An arginine with a lysine beside it marked one edge of the binding site, which ran from this basic pair across hydrophobic strand residues to a loop tyrosine. The target was a plasmid replication protein RepL domain-containing protein from Planococcus, possibly a single domain of it.

Target sequence: MKNKNEFSFSNLETRVIKEVRKCLAEEKKETLSSGLRFITYFLRNSTSYGVLVKNTKEVEKDLNLSTYRLTKILKILECHQIIYRRKGIIGLWRT

Starting minibinder, 90 residues: MNPEEVLRAVEAMKRIIDALKAGKKVDPEEFQRVIREAVRAFRDDPQPVRWAKKAGELDLDDPEDVRTIILLLMGIVDHPATQRALRQLQ

The predicted pose of the binder on its target:
Amino acid sequence: MKNKNEFSFSNLETRVIKEVRKCLAEEKKETLSSGLRFITYFLRNSTSYGVLVKNTKEVEKDLNLSTYRLTKILKILECHQIIYRRKGIIGLWRT
Amino acid sequence: MNPEEVLRAVEAMKRIIDALKAGKKVDPEEFQRVIREAVRAFRDDPQPVRWAKKAGELDLDDPEDVRTIILLLMGIVDHPATQRALRQLQ
Repeated sequence: MKNKNEFSFSNLETRVIKEVRKCLAEEKKETLSSGLRFITYFLRNSTSYGVLVKNTKEVEKDLNLSTYRLTKILKILECHQIIYRRKGIIGLWRT
Repeated sequence: MNPEEVLRAVEAMKRIIDALKAGKKVDPEEFQRVIREAVRAFRDDPQPVRWAKKAGELDLDDPEDVRTIILLLMGIVDHPATQRALRQLQ
């Protein structure tokens, strides 16, 4: 079956996006917006099993985000057990 | 992309995936041969190649790395380029 993920998201992907929005709901609008840009980028560039092979400098460049902003987003998502980080990868928690 | 090379690489990766999921010890030399075969088979596709190379850098004795290896190899198997190549053999 062909994967046409460029323009749509699966039910799992939609759930992940909702979790990120909820997790960042108390943050400034700029942080929420950047976090949603990050998770969209993550879902488009990861394996189908939620593993992104990119270091943080590559992500900063691809999303045009400052180190401070990306670090803040990643820490919040990691603290809420949405993602994990290890050895140059970012993965979805428990997937 | 050579579909026969892709099929062989996919079959080899599936054997590694199955062994790792079963908790079996995988011979490191065999693992590296499977990785090299995947890199060769997918040489024209930057994503599968990058995923294969990352998997090959991970530690077979580390349970978290084993889990990551499984997810990376499954990602290569399920990649659209892989599935497109395999359909050419039908």

The binder met the site with helix 3, helix 4 and the loop between them. Nothing was measured at the bench; all structures and effects on binding were computed.

## Variant 1: position 58

Binder leucine 58, a loop residue resting on target Lys87, was changed to tyrosine. The variant ranked worse than the starting design, which remained the reference, or best design so far. Tyr58 hydrogen-bonded to the backbone of target Arg86 and Lys87, but binder Lys54 lost its bond to Lys87, perhaps a poor exchange.

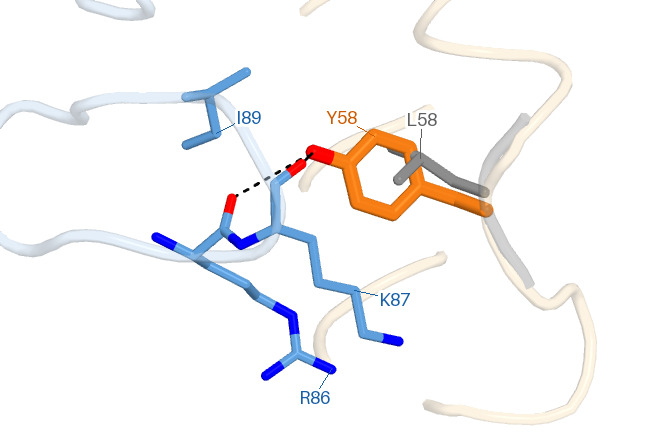
Leucine 58 (gray) to tyrosine (orange), with target Arg86, Lys87 and Ile89 in blue. In every panel, a dashed line is a polar contact in that particular model; the description keeps to bonds found in a majority of the models.

## Variant 2: positions 58 and 74

Leucine 58 to aspartate came with methionine 74 to phenylalanine, on helix 4, where the methionine lay against target Tyr49. The calculation strongly disfavored the pair. The binder could not be placed reliably, so contacts offered no explanation.

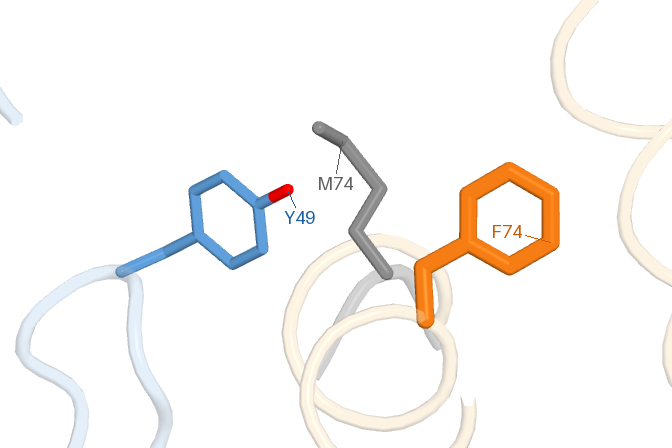
Methionine 74 to phenylalanine near target Tyr49, superimposed on the earlier design's pose.

## Variant 3: position 68

On helix 4, threonine 68 to isoleucine replaced a side chain touching target Ile89. This was expected to enhance affinity, and the variant became the reference. Ile68 leaned on target Arg86, while binder Asp62 lost its salt bridge to target Lys87. A nonpolar residue probably suited the surface formed by Ile89 and the arginine's aliphatic stem.

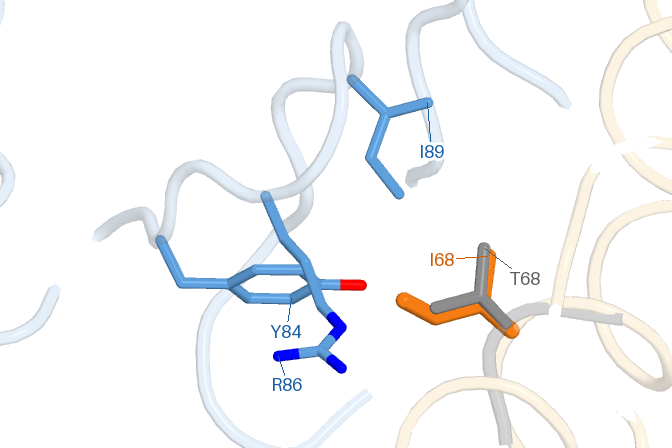
Threonine 68 to isoleucine among target Tyr84, Arg86 and Ile89.

## Variant 4: positions 58 and 72

Leucine 58 to alanine and leucine 72 to isoleucine (helix 4) altered residues touching target Lys87 and Val51, respectively. Together they ranked far worse. Ala58 made no lasting contact, Ile72 still met Val51, and binder Arg50 lost a backbone hydrogen bond to target Val53. Either change could have been responsible.

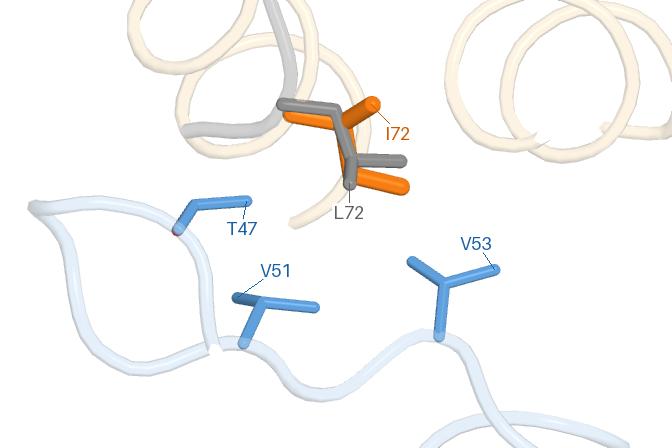
Leucine 72 to isoleucine, with target Thr47, Val51 and Val53.

## Variant 5: position 54

Binder lysine 54, on helix 3, lay across target Val53 and Ile89 and hydrogen-bonded to the Lys87 backbone. Changing it to tyrosine was expected to reduce affinity sharply. Tyr54 kept those contacts and added a bond to the target's Arg86 backbone, but binder Leu58 left Lys87. The ring may have crowded the loop.

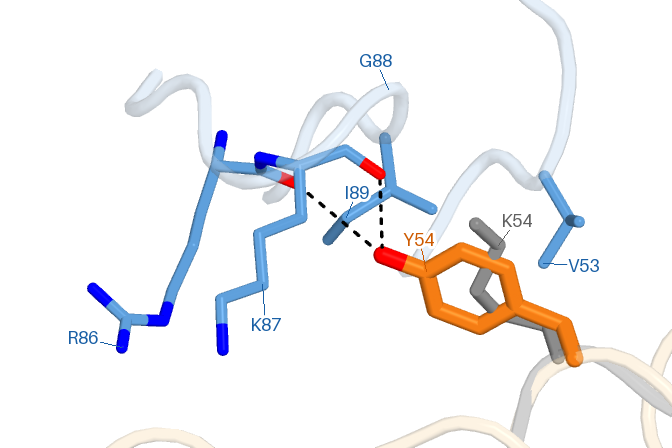
Lysine 54 to tyrosine, with target Val53 and Arg86 through Ile89.

## Variant 6: positions 47 and 54

Glutamine 47 to asparagine, at a helix 3 position grazing target Asn45, accompanied lysine 54 to glutamine. The result ranked far worse. Asn47 found no steady partner; Gln54 preserved the lysine's contacts, yet binder Leu58 again left target Lys87. Lost reach or charge at 54 might have mattered, although neither change was isolated.

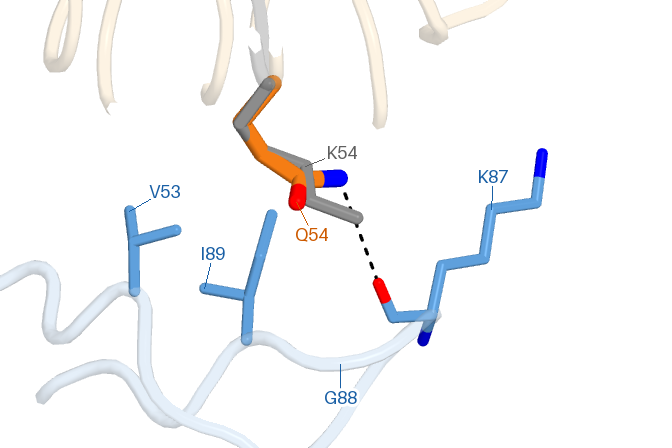
Lysine 54 to glutamine beside target Val53, Lys87 and Ile89.

## Variant 7: position 71

Leucine 71 to isoleucine reshaped a helix 4 residue seated on target Tyr49 and Val51. It was heavily disfavored by the calculation. Ile71 also reached target Thr47, but binder Asp78 lost its hydrogen bond and packing with Tyr49, and Ile68 left target Arg86. Branching near the backbone plausibly shifted the helix.

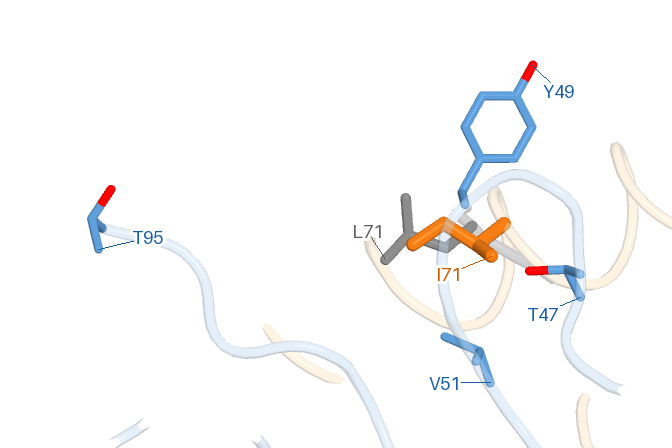
Leucine 71 to isoleucine, with target Thr47, Tyr49 and Val51.

## Variant 8: position 72

Leucine 72 to valine shortened the other residue on target Val51. Predicted affinity fell steeply. Val72 retained that contact, but binder Arg50 lost its bond to the target's Val53 backbone, as in the Ile72 variant. Both results suggested that beta-branched residues fitted poorly here.

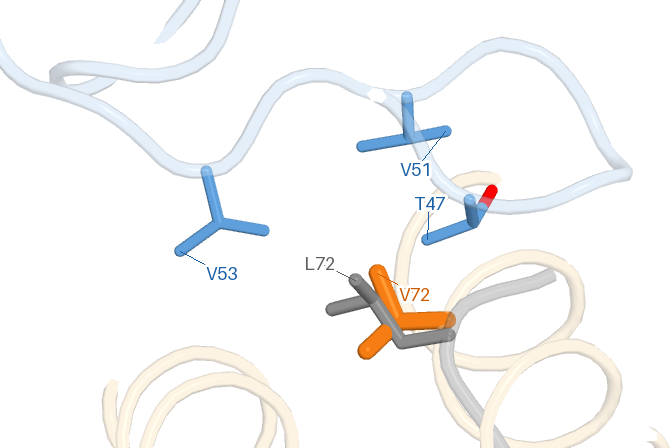
Leucine 72 to valine near target Thr47, Val51 and Val53.

## Variant 9: positions 50 and 54

Arginine 50 to histidine was paired with lysine 54 to arginine. From helix 3, Arg50 had contacted target Val53 and formed a salt bridge with Glu58, close to the target's own Lys54. The variant ranked far worse. His50 kept the Val53 contacts and Arg54 reproduced the lysine's. Losing the salt bridge may have outweighed relief from the nearby like charge, though Arg54 could also have cost something.

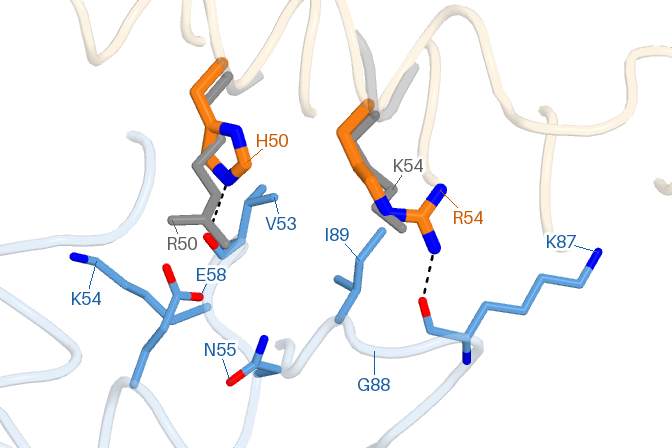
Arginine 50 to histidine and lysine 54 to arginine, with target Val53, Glu58, Lys87 and Ile89.

## Variant 10: position 68

Binder isoleucine 68, then against target Arg86, was changed to methionine. The calculation disfavored it. Met68 touched both Arg86 and Ile89 on the target, but ordering a more flexible chain may have offset the extra reach.

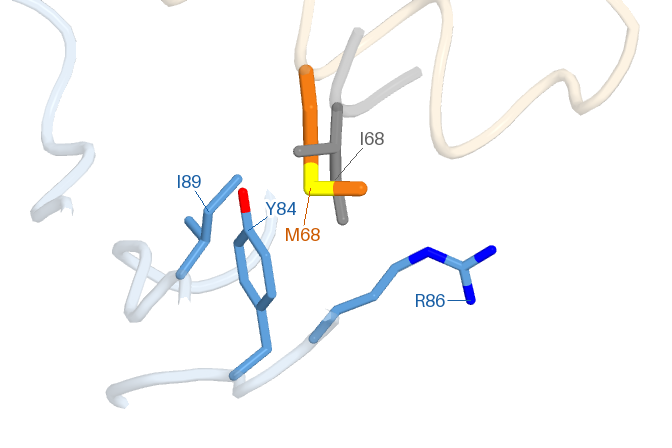
Isoleucine 68 to methionine among target Tyr84, Arg86 and Ile89.

## Variant 11: positions 61 and 64

Aspartate 61 to asparagine and glutamate 64 to glutamine neutralized two acids. The first, in the loop, had no regular partner; the second, on helix 4, lay against target Arg86. The variant ranked better and became the reference, carrying both changes forward with Ile68.

Gln64 added a hydrogen bond to Arg86, while Asn61 remained unengaged. Binder Leu58 gained contact with target Ile89, although Ile68 left Arg86 and Arg50 lost its backbone bond. The new hydrogen bond was a plausible cause, but the two changes were never separated.

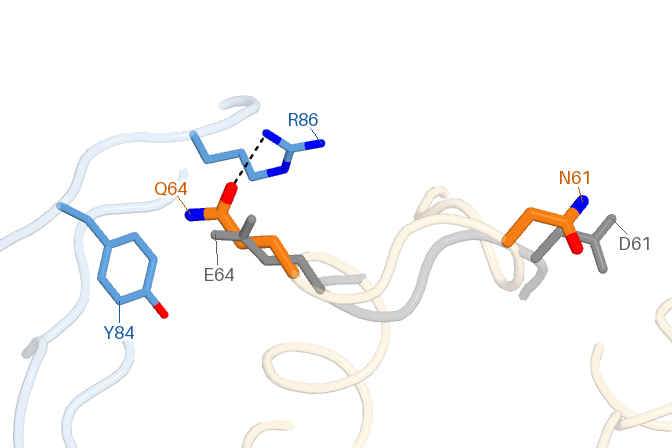
Aspartate 61 to asparagine and glutamate 64 to glutamine, with target Tyr84 and Arg86.

## Variant 12: position 67

Arginine 67 to leucine replaced a helix 4 residue that only brushed target Tyr84, Leu92, Trp93 and Thr95. It was expected to reduce affinity greatly. Leu67 made no persistent contact, but losing such light touches hardly explained so large an effect.

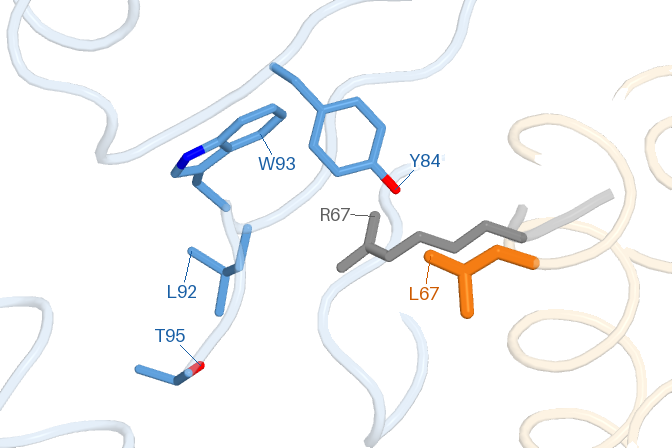
Arginine 67 to leucine, with target Tyr84, Leu92, Trp93 and Thr95.

## Variant 13: positions 50 and 78

Arginine 50 to asparagine and aspartate 78 to leucine (helix 4) replaced the partners of target Glu58 and Tyr49. This combination ranked worse. Asn50 bonded to the target's Val53 backbone, and Leu78 merely skimmed target Ser48 and Tyr49. The missing salt bridge, the missing tyrosine hydrogen bond or both probably accounted for it.

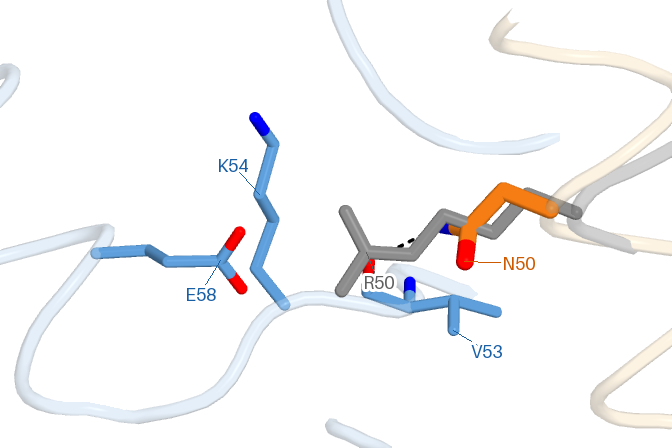
Arginine 50 to asparagine near target Val53, Lys54 and Glu58.

## Variant 14: positions 58 and 78

Leucine 58 to tyrosine returned, alongside aspartate 78 to lysine. The leucine had touched target Lys87 and Ile89, and the aspartate had bonded to Tyr49. The pair was strongly disfavored by the calculation. Tyr58 again formed backbone bonds but missed Ile89, while Lys78 met Tyr49 without a hydrogen bond. Given the earlier Tyr58 result, both changes may have contributed.

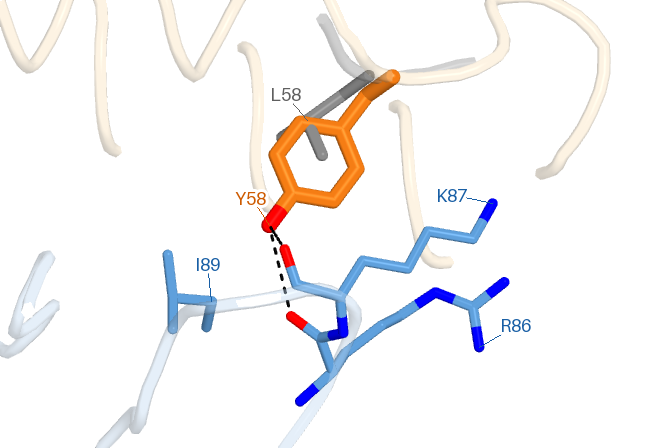
Leucine 58 to tyrosine beside target Arg86, Lys87 and Ile89.

## Variant 15: positions 62 and 74

Aspartate 62 to glutamate lengthened a loop residue salt-bridged to target Arg86, and methionine 74 to glutamine altered one lying on target Tyr49. The changes were expected to reduce affinity. Both contacts survived, leaving the cause unclear; an amide may cover the ring less well than methionine.

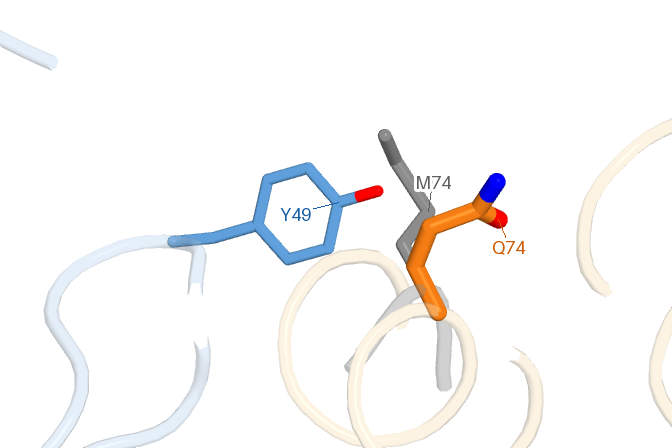
Methionine 74 to glutamine beside target Tyr49.

## Variant 16: position 51

Binder tryptophan 51, which spread from helix 3 over target Ser46, Thr47 and Val53, was changed to threonine. The variant ranked far worse. Thr51 scarcely reached Val53, so the likely cost was the broad surface the indole had buried.

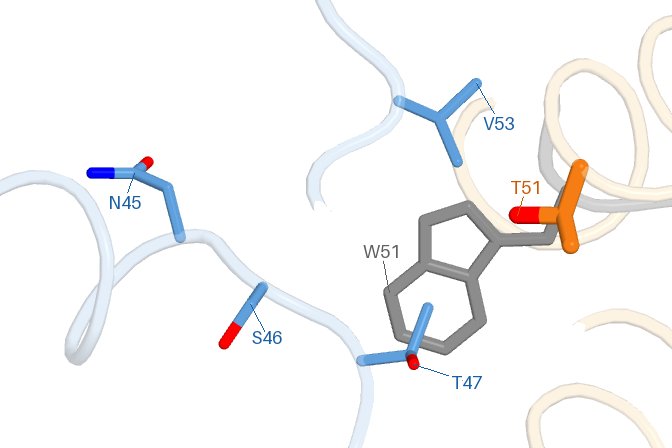
Tryptophan 51 to threonine, with target Asn45, Ser46, Thr47 and Val53.

## Variant 17: position 65

Aspartate 65 to asparagine neutralized a helix 4 residue salt-bridged to both target Arg86 and Lys87. The calculation disfavored the change. Asn65 held only a hydrogen bond to Arg86, and binder Leu58 slipped off Lys87. With side-chain shape nearly unchanged, charge appeared to be what mattered.

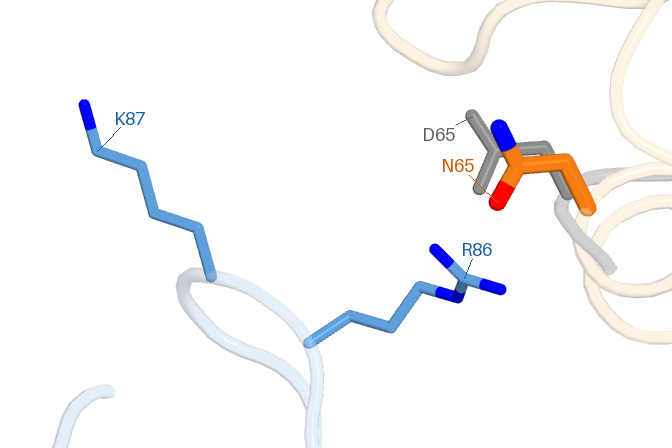
Aspartate 65 to asparagine near target Arg86 and Lys87.

## Variant 18: positions 68 and 78

Isoleucine 68 to leucine came with aspartate 78 to tryptophan. The isoleucine by then sat on target Tyr84 and Ile89, and the aspartate still bonded to Tyr49. The variant ranked worse. Leu68 added target Arg86, and Trp78 lay against Tyr49 without the bond. Binder Trp51 and Leu58 lost target Ser46 and Ile89, respectively, suggesting a less comfortable overall fit.

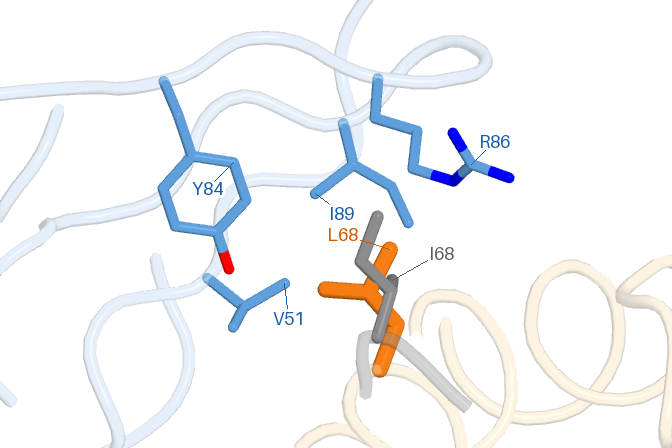
Isoleucine 68 to leucine among target Val51, Tyr84, Arg86 and Ile89.

## Variant 19: positions 54 and 67

Lysine 54 to tyrosine, over target Val53 and Ile89, was combined with arginine 67 to tyrosine, at the light contact near target Tyr84. A large reduction in affinity was predicted. Tyr67 only grazed target Tyr84 and Thr95. Tyr54 repeated its backbone bonds, while binder Leu58 lost both its partners, again consistent with crowding.

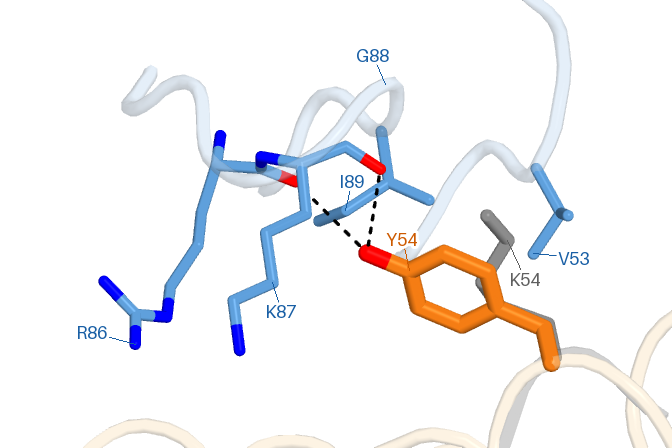
Lysine 54 to tyrosine, with target Val53 and Arg86 through Ile89.

## The final design

Variant 11 was the best overall and ranked far better than the start. It carried threonine 68 to isoleucine, aspartate 61 to asparagine and glutamate 64 to glutamine.

Final sequence: MNPEEVLRAVEAMKRIIDALKAGKKVDPEEFQRVIREAVRAFRDDPQPVRWAKKAGELDLNDPQDVRIIILLLMGIVDHPATQRALRQLQ

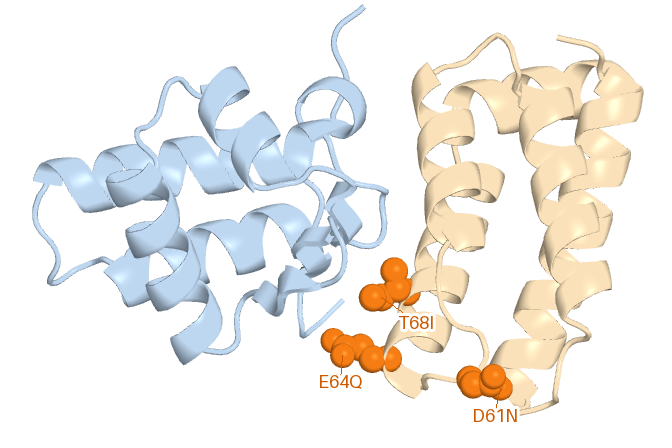
The final complex, with the target pale blue, the binder pale orange and side chains that differ from the start as orange spheres.

## What this target wanted

The predictions favored a closely fitted hydrophobic center: binder Trp51 over target Ser46, Thr47 and Val53, leucines at 71 and 72 on target Val51, and isoleucine at 68 against target Tyr84 and Ile89.

Around the target's Arg86 and Lys87, they favored a negative charge at binder position 65, with Asp62, Leu58 and the amide pair at 61 and 64. Binder Lys54 spanned target Val53 and Ile89 to reach the Lys87 backbone. At the edges, the preferred design kept Arg50 paired with target Glu58, and Met74 and Asp78 on target Tyr49, though these were only changed in combinations. Arg67 was worth keeping despite its faint contacts.

The predictions argued against beta-branching at 71 or 72, a small residue at 51, neutralizing 65, and tyrosine at 54 or 58, where added hydrogen bonds came with the loss of existing contacts.